User: How can a binder cover a site where greasy side chains and open strand edges lie among charged residues? The target is the UPF0102 protein Niako_0418.

Target sequence: MSYQHHDTGKKGEDMAVDYLQQQRFTILDRNWRYARFEVDVIASRDQVLHIIEVKTRTNLLFGYPEESVSKKKINSMIRSADAYMRKNPQWRQVQFNILSITLLKDQPPEFFFIEDVYL

Starting minibinder: MSKEDRVKLRMERDDDGEIWIVLVAPATKTKILIDEDMSFVFEGIEEAYERLKKAAEKVKKILQ

Computed backbone of the complex, before any changes:
């Protein structure tokens, strides 16, 4: 089955899920929302809850993916993790990560997984 | 400032069920209780205290 559909709006997030599953993550939620806060992917691996921000880019204007996260996104990640943990009391450890996906025409996707958000 | 000098952001739940923001630097860490006051607790050597204190205040400001 090559191609077939015109669904390009979910390409980056679908690729993120596939990549994370290949890296042994279990996907728990995607596009998870709480109040005004949103998280791209919530996953687990080795009994750790991972809050993952997915960044997709289609050009190289900025070189390598940014390792830092905006203050607004940090707030969203923390508040979302807090809410998720309160609803799911089994989770004791949370790590915040960034998955960067570079999509260039006529090239395979490039994945760059950044462990931990740094302040 | 190199990556080794930067503070990592994590979270954890303790044995009493309280949820903490955990700020981690080499050989040390600081925890911020997620409550209305965002209480601060330092665990580590004193030399790293000021770096972790700055990071904790930054997080408290972000969450306000």
């Amino acid at each position: 089955m090559s191609y077939q559909h015109h669904d390009t709006g979910k390409k980056g997030e679908d690729m993120a899920v596939d990549y994370l599953q290949q890296q042994r993550f279990t996907i728990l939620d995607r596009n998870w929302r709480y109040a005004r806060f949103e998280v791209d992917v919530i996953a687990s691996r080795d009994q750790v809850l991972h809050i993952i921000e997915v960044k997709t880019r289609t050009n190289l204007l900025f070189g390598y993916p940014e390792e830092s996260v905006s203050k607004k996104k940090i707030n969203s990640m923390i508040r979302s993790a807090d809410a998720y943990m309160r609803k799911n009391p089994q989770w004791r450890q949370v790590q915040f990560n960034i998955l960067s996906i570079t999509l260039l025409k006529d090239q395979p996707p490039e994945f760059f997984f950044i462990e931990d958000v740094y302040l | 400032m190199s990556k080794e000098d930067r503070v990592k952001l994590r979270m954890e739940r303790d044995d009493d069920g309280e949820i903490w923001i955990v700020l981690v630097a080499p050989a040390t860490k600081t925890k911020i209780l997620i409550d209305e006051d965002m209480s601060f607790v330092f665990e580590g050597i004193e030399e790293a205290y000021e770096r972790l204190k700055k990071a904790a205040e930054k997080v408290k400001k972000i969450l306000q």

Expert: It has to bury the nonpolar surface while leaving polar groups a partner or access to water. All structures and binding outcomes here are computed predictions, not measurements. Each round edits the best design so far, called the reference. Residues named below with numbers above 64 belong to the target, and the rest to the binder.

User: Round 1 is Glu12Leu/Arg13Thr, in the first strand. Glu12 only grazes the target, while Arg13 hydrogen-bonds to the backbone of target Met85, Pro89 and Trp91. What happens?

Expert: The pair is predicted to be harmless, and the start remains the reference. Thr13 loses those bonds but keeps its backbone pairing with target Arg92, which may be enough here.

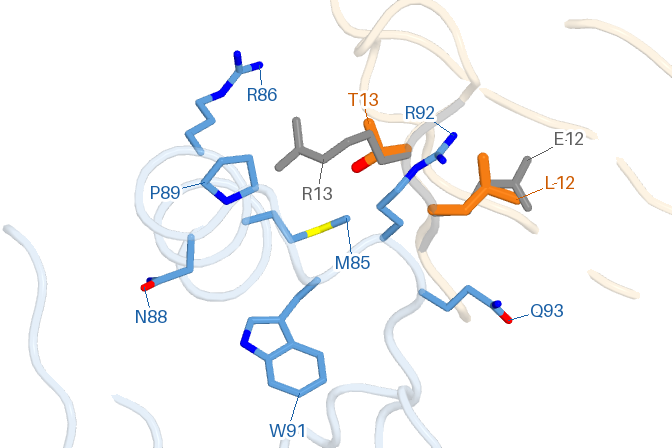
Arg13Thr/Glu12Leu near target Met85, Pro89 and Arg92, with old side chains gray, new ones orange and target residues blue. In every panel, a dashed line is a polar contact in that particular model; the discussion ignores those that don't recur across predictions.

User: What about Arg6Lys/Asp16Asn/Met38Ser? Of these loop residues, only Arg6 steadily touches the target, at Tyr118.

Expert: Predicted stability hardly changes, so the edits are not kept. Lys6 still lies against Tyr118, plausibly because it is also long and positive.

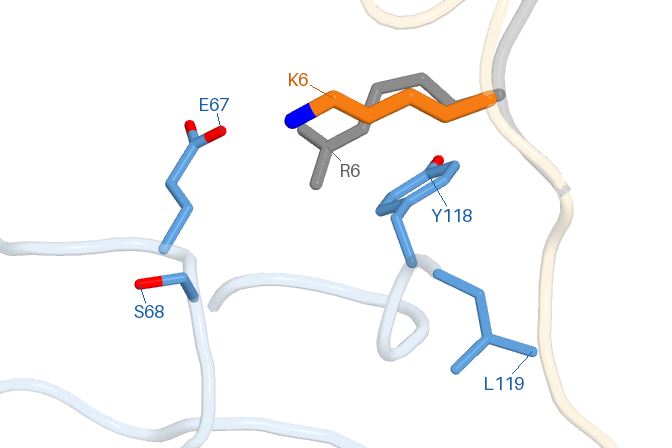
Arg6Lys beside target Glu67 and Tyr118.

User: Round 3 is Lys8His/Asp14Gly/Leu63Phe. Lys8 forms a salt bridge with target Asp116, Asp14 brushes Arg92, and helical Leu63 meets Asn75, Ile78 and Arg79.

Expert: These are predicted to be harmless, leaving the reference unchanged. His8 hydrogen-bonds to Asp116, perhaps replacing the salt bridge. Phe63 has no lasting contact, suggesting that the leucine's contacts are dispensable.

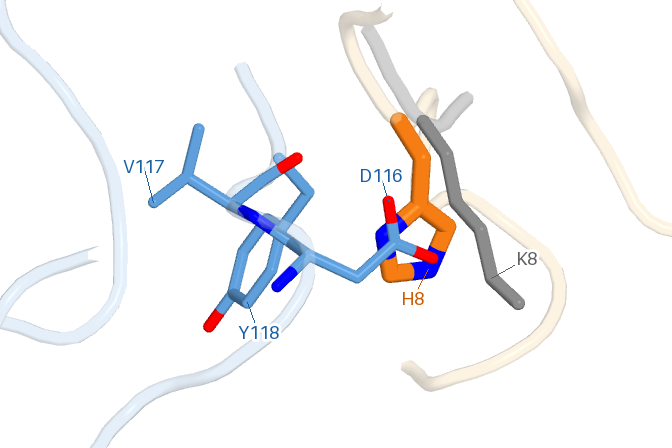
Lys8His with target Asp116, Val117 and Tyr118.

User: And Lys3Ala/Ile21Val/Ala55Val? Loop residue Lys3 rests on target Tyr118, Ile21 in the second strand touches Ile78, and helical Ala55 skims Leu119.

Expert: The predicted effect is neutral, and the reference stays. Ala3 and Val55 make no steady contact, but Val21 still reaches Ile78, so a smaller branched side chain seems sufficient there.

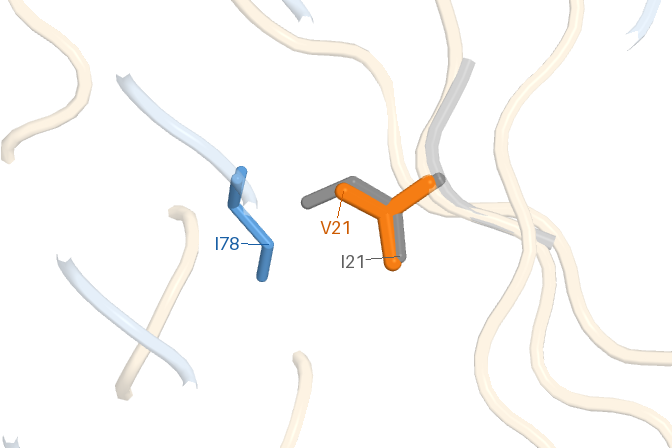
Ile21Val next to target Ile78.

User: Round 5 is Lys3Trp/Lys8Leu/Met11Trp. Both lysines touch target Tyr118, and first-strand Met11 sits among Ile78, Ala81, Asp82, Val94 and Phe96.

Expert: This is predicted to destabilize the complex greatly. The binder cannot be placed reliably, so its new contacts are unknown. A rigid indole may not fit where flexible methionine does, although the lysine edits could share the blame.

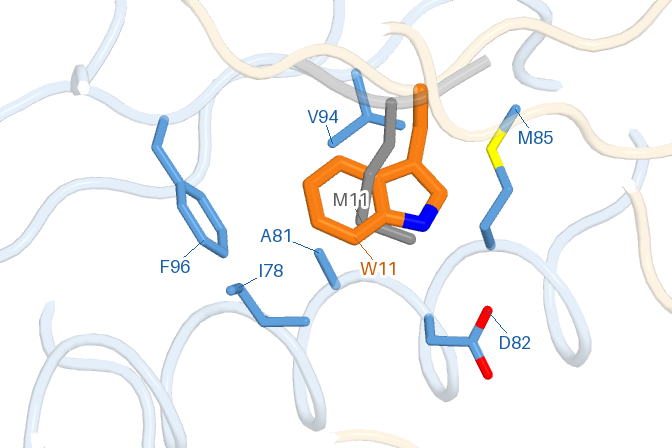
Met11Trp with target Ile78, Ala81, Val94 and Phe96.

User: How does Arg13Tyr/Ile19Val/Leu63Pro fare? Arg13 bonds to the target backbone around Pro89, second-strand Ile19 lies against Met85 and Arg86, and Leu63 covers Ile78.

Expert: It is predicted to be very harmful. Tyr13 keeps the Arg92 pairing but loses arginine's other hydrogen bonds, Val19 scarcely reaches the target, and Pro63 disengages. Neighboring Ile62 also loses contacts, so proline may be distorting the helix end.

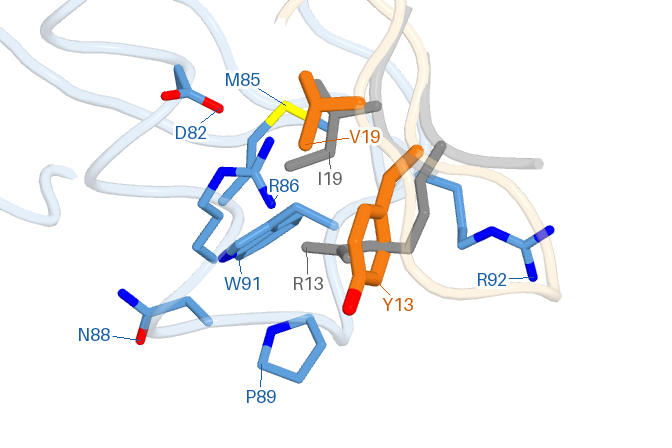
Arg13Tyr/Ile19Val near target Met85, Arg86 and Arg92.

User: Round 7 is Lys8Leu/Arg13Glu/Val59Tyr. Lys8 pairs with target Asp116, Arg13 with the backbone near Pro89, and helical Val59 touches Leu119.

Expert: Severe destabilization is predicted, with no trustworthy arrangement of the chains. Glutamate cannot donate hydrogen bonds to backbone carbonyls and may repel them, while leucine offers Asp116 no polar partner. Neither effect is separated from that of the bulky tyrosine.

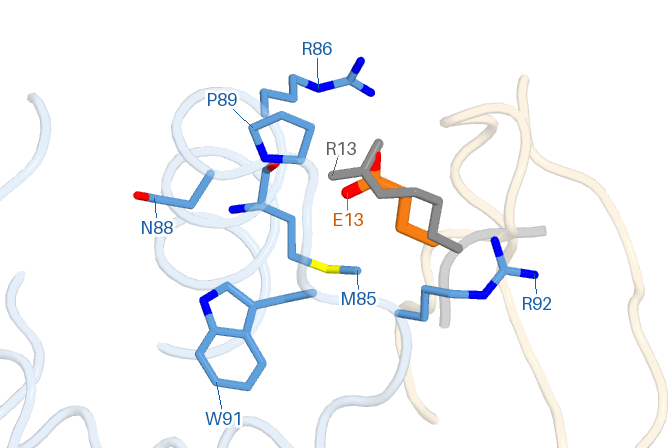
Arg13Glu, laid onto the earlier pose, near target Met85, Pro89 and Trp91.

User: What of Lys3Arg/Leu23Pro/Leu63Arg? Lys3 touches target Tyr118, second-strand Leu23 grazes Leu119, and Leu63 meets Ile78 and Arg79.

Expert: The set is predicted to be harmful. Arg3 gains a salt bridge with target Glu67, but Pro23 and Arg63 make no steady contact, and binder Leu9 leaves Ile78 and Phe96. Proline lacks an amide hydrogen and may disturb the sheet holding Leu9.

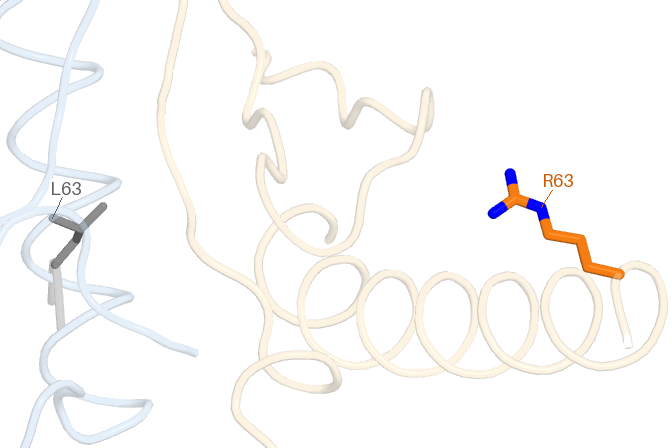
Leu63Arg, with the old binder laid onto the new pose.

User: Round 9 is Pro26Gly/Glu36Asp. Both sit in loops without a steady target contact.

Expert: The pair is predicted to stabilize the complex and becomes the reference. Neither new residue engages the target, while Lys8 loses its salt bridge and Val59 its contact with Leu119. The contacts do not explain the gain.

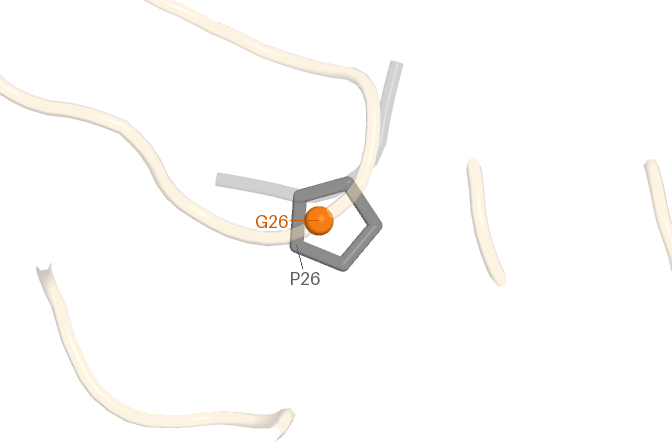
Pro26Gly in the binder.

User: And Leu9Tyr/Met11Arg/Ile45Met? Leu9 and Met11 share target Ile78 and Phe96, while loop residue Ile45 brushes Ile78 and Leu119.

Expert: These are predicted to be highly harmful, and no dependable pose emerges. A larger polar ring and a positive charge probably suit this greasy patch poorly, though no edit is tested alone.

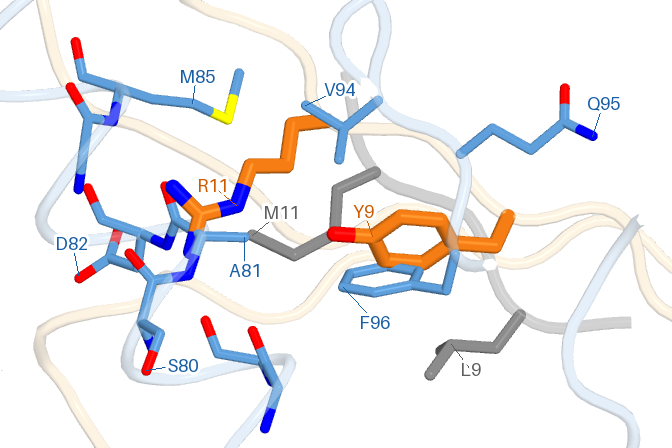
Met11Arg/Leu9Tyr, laid onto the earlier pose, with target Ile78, Ala81 and Phe96.

User: Round 11 is Ile32Phe/Ile45Ala. Ile32, in the third strand, has no regular target partner, and Ile45 only skims Ile78 and Leu119.

Expert: Predicted to be helpful, both edits enter the reference. Neither new residue holds the target, but binder Ile34 now reaches Ile78 and Val59 regains Leu119. Repacking within the binder may seat those residues better.

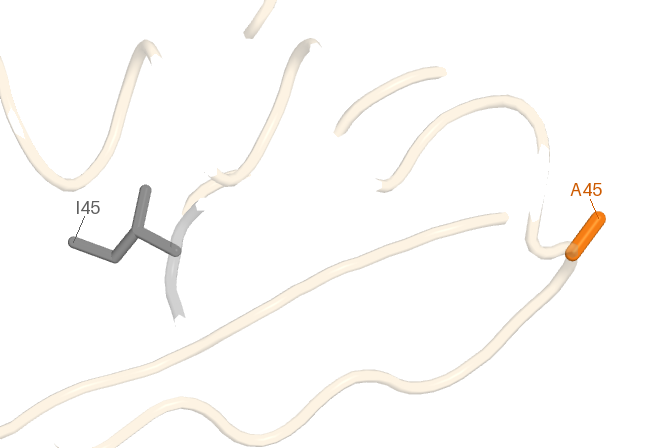
Ile45Ala, with the old binder laid onto the new pose.

User: What does Arg6Lys/Glu47Lys do? In this reference, Arg6 touches target Tyr118 and forms a salt bridge with Glu67. Helical Glu47 has no target partner.

Expert: It is predicted to destabilize the complex and is dropped. Lys6 keeps Tyr118 but loses the bridge, and Ile34 slips off Ile78. Since Arg6Lys is tolerated in round 2, the charge reversal at 47 may contribute.

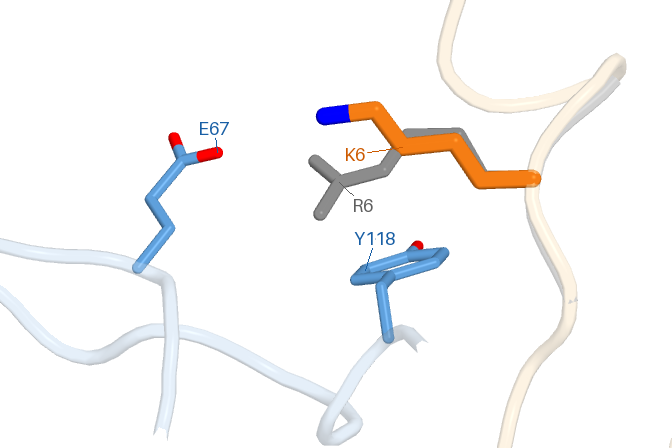
Arg6Lys near target Glu67 and Tyr118.

User: Round 13 is Trp20His/Val41Glu, in the second and fourth strands. Neither residue engages the target.

Expert: The edits are predicted to be harmless, and the reference holds. Both new side chains stay off the interface, which probably explains why added polarity is tolerated.

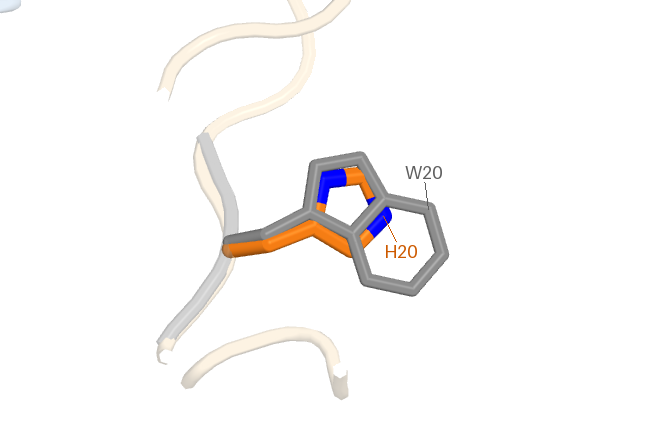
Trp20His in the binder.

User: How about Ile19Glu/Ala55Gln? Ile19 leans on target Met85 and Arg86, and Ala55 grazes Leu119.

Expert: Little change in stability is predicted, so neither is adopted. Gln55 makes no lasting contact. Glu19 comes near the like-charged target Asp82 yet still touches Met85, perhaps offsetting the repulsion.

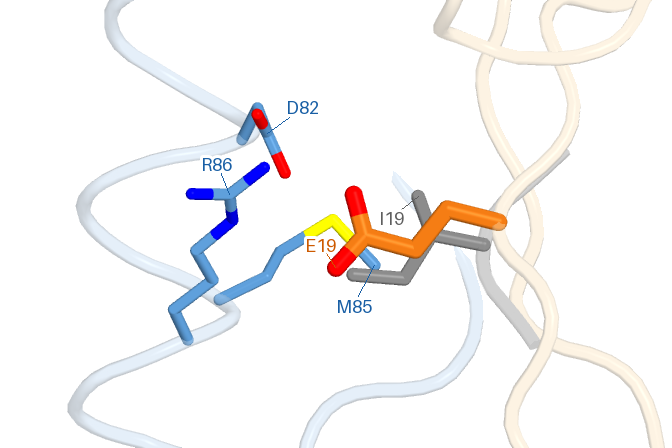
Ile19Glu with target Asp82, Met85 and Arg86.

User: Round 15 is Lys3Trp/Ile19Asp/Leu23Phe. Lys3 contacts target Tyr118, Ile19 meets Met85 and Arg86, and Leu23 now rests on Leu119.

Expert: This combination is predicted to destabilize the complex sharply. Trp3 leaves Tyr118, Phe23 keeps Leu119, and Asp19 sits near Asp82 without touching Met85. Shorter than glutamate, aspartate may bring the repulsion without the packing, though the aromatic edits may also matter.

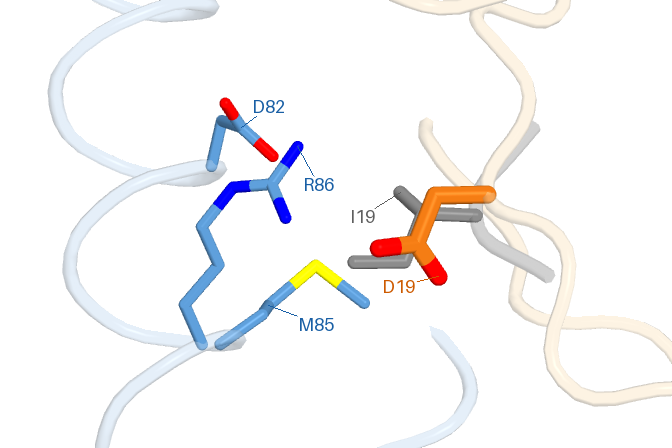
Ile19Asp with target Asp82, Met85 and Arg86.

User: And Leu9Arg/Leu23Phe/Ile62Glu? Leu9 touches target Ile78 and Phe96 and pairs with the Val117 backbone. Leu23 meets Leu119, and helical Ile62 covers Lys71, Ile74 and Asn75.

Expert: The trio is predicted to be very harmful. Arg9 lies against Ile74 and Ile78, losing Phe96 and the Val117 pairing. Phe23 shifts to Tyr118, Glu62 disengages, and binder Val7 loses its backbone bond to Leu119. Charges at nonpolar positions probably unseat the strand.

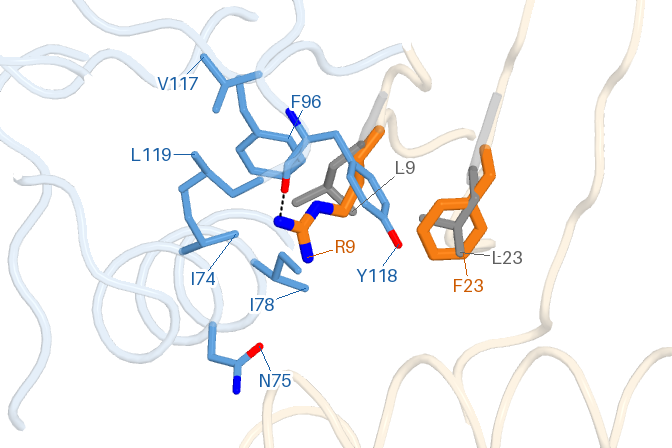
Leu9Arg/Leu23Phe with target Ile78, Phe96, Val117 and Tyr118.

User: Round 17 is Arg6Lys/Val24His/Ala25Leu. Arg6 contacts target Glu67 and Tyr118, while Val24 and Ala25, in the second strand, have no steady target partner.

Expert: These are predicted to be helpful and join the reference. Lys6 keeps both the salt bridge and Tyr118, and His24 and Leu25 stay off the target, so the contacts leave the gain unexplained. Given the mixed results with Arg6Lys, the strand edits may be responsible.

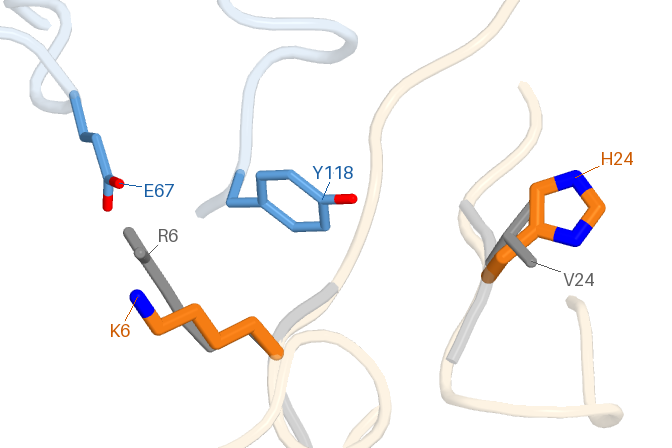
Arg6Lys/Val24His, shown with target Glu67 and Tyr118.

User: Which design is best overall?

Expert: The one carrying Arg6Lys/Val24His/Ala25Leu/Pro26Gly/Ile32Phe/Glu36Asp/Ile45Ala. Together these edits are predicted to stabilize the complex greatly relative to the start, and the modelled interface is confident.

Final sequence: MSKEDKVKLRMERDDDGEIWIVLHLGATKTKFLIDDDMSFVFEGAEEAYERLKKAAEKVKKILQ

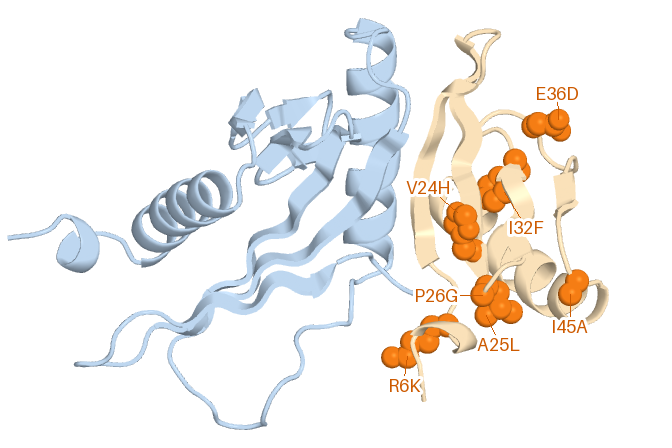
The final complex, with the target pale blue, the binder pale orange and side chains that differ from the start as orange spheres.

User: So what does this target want from a binder?

Expert: The predictions favor an extended segment whose backbone, at binder positions 7, 9, 11 and 13, pairs with target Leu119, Val117, Val94 and Arg92. Medium-sized nonpolar side chains, Leu9 and Met11, cover target Ile78 and Phe96, surrounded by aliphatic residues at binder positions 19, 21, 23, 34, 59, 62 and 63. At the rim, binder Lys6, Arg10 and Asp15 complement target Glu67, Asp116 and Arg92. Arg13 bonds to the target backbone, though threonine is tolerated.

The predicted gains come from rounds that preserve this face and mostly alter residues away from it. Sets that put charge or aromatic bulk at 9 or 11, glutamate or tyrosine at 13, aspartate at 19, glutamate at 62, or proline at 23 or 63 are disfavored, though each of those edits appears only alongside others.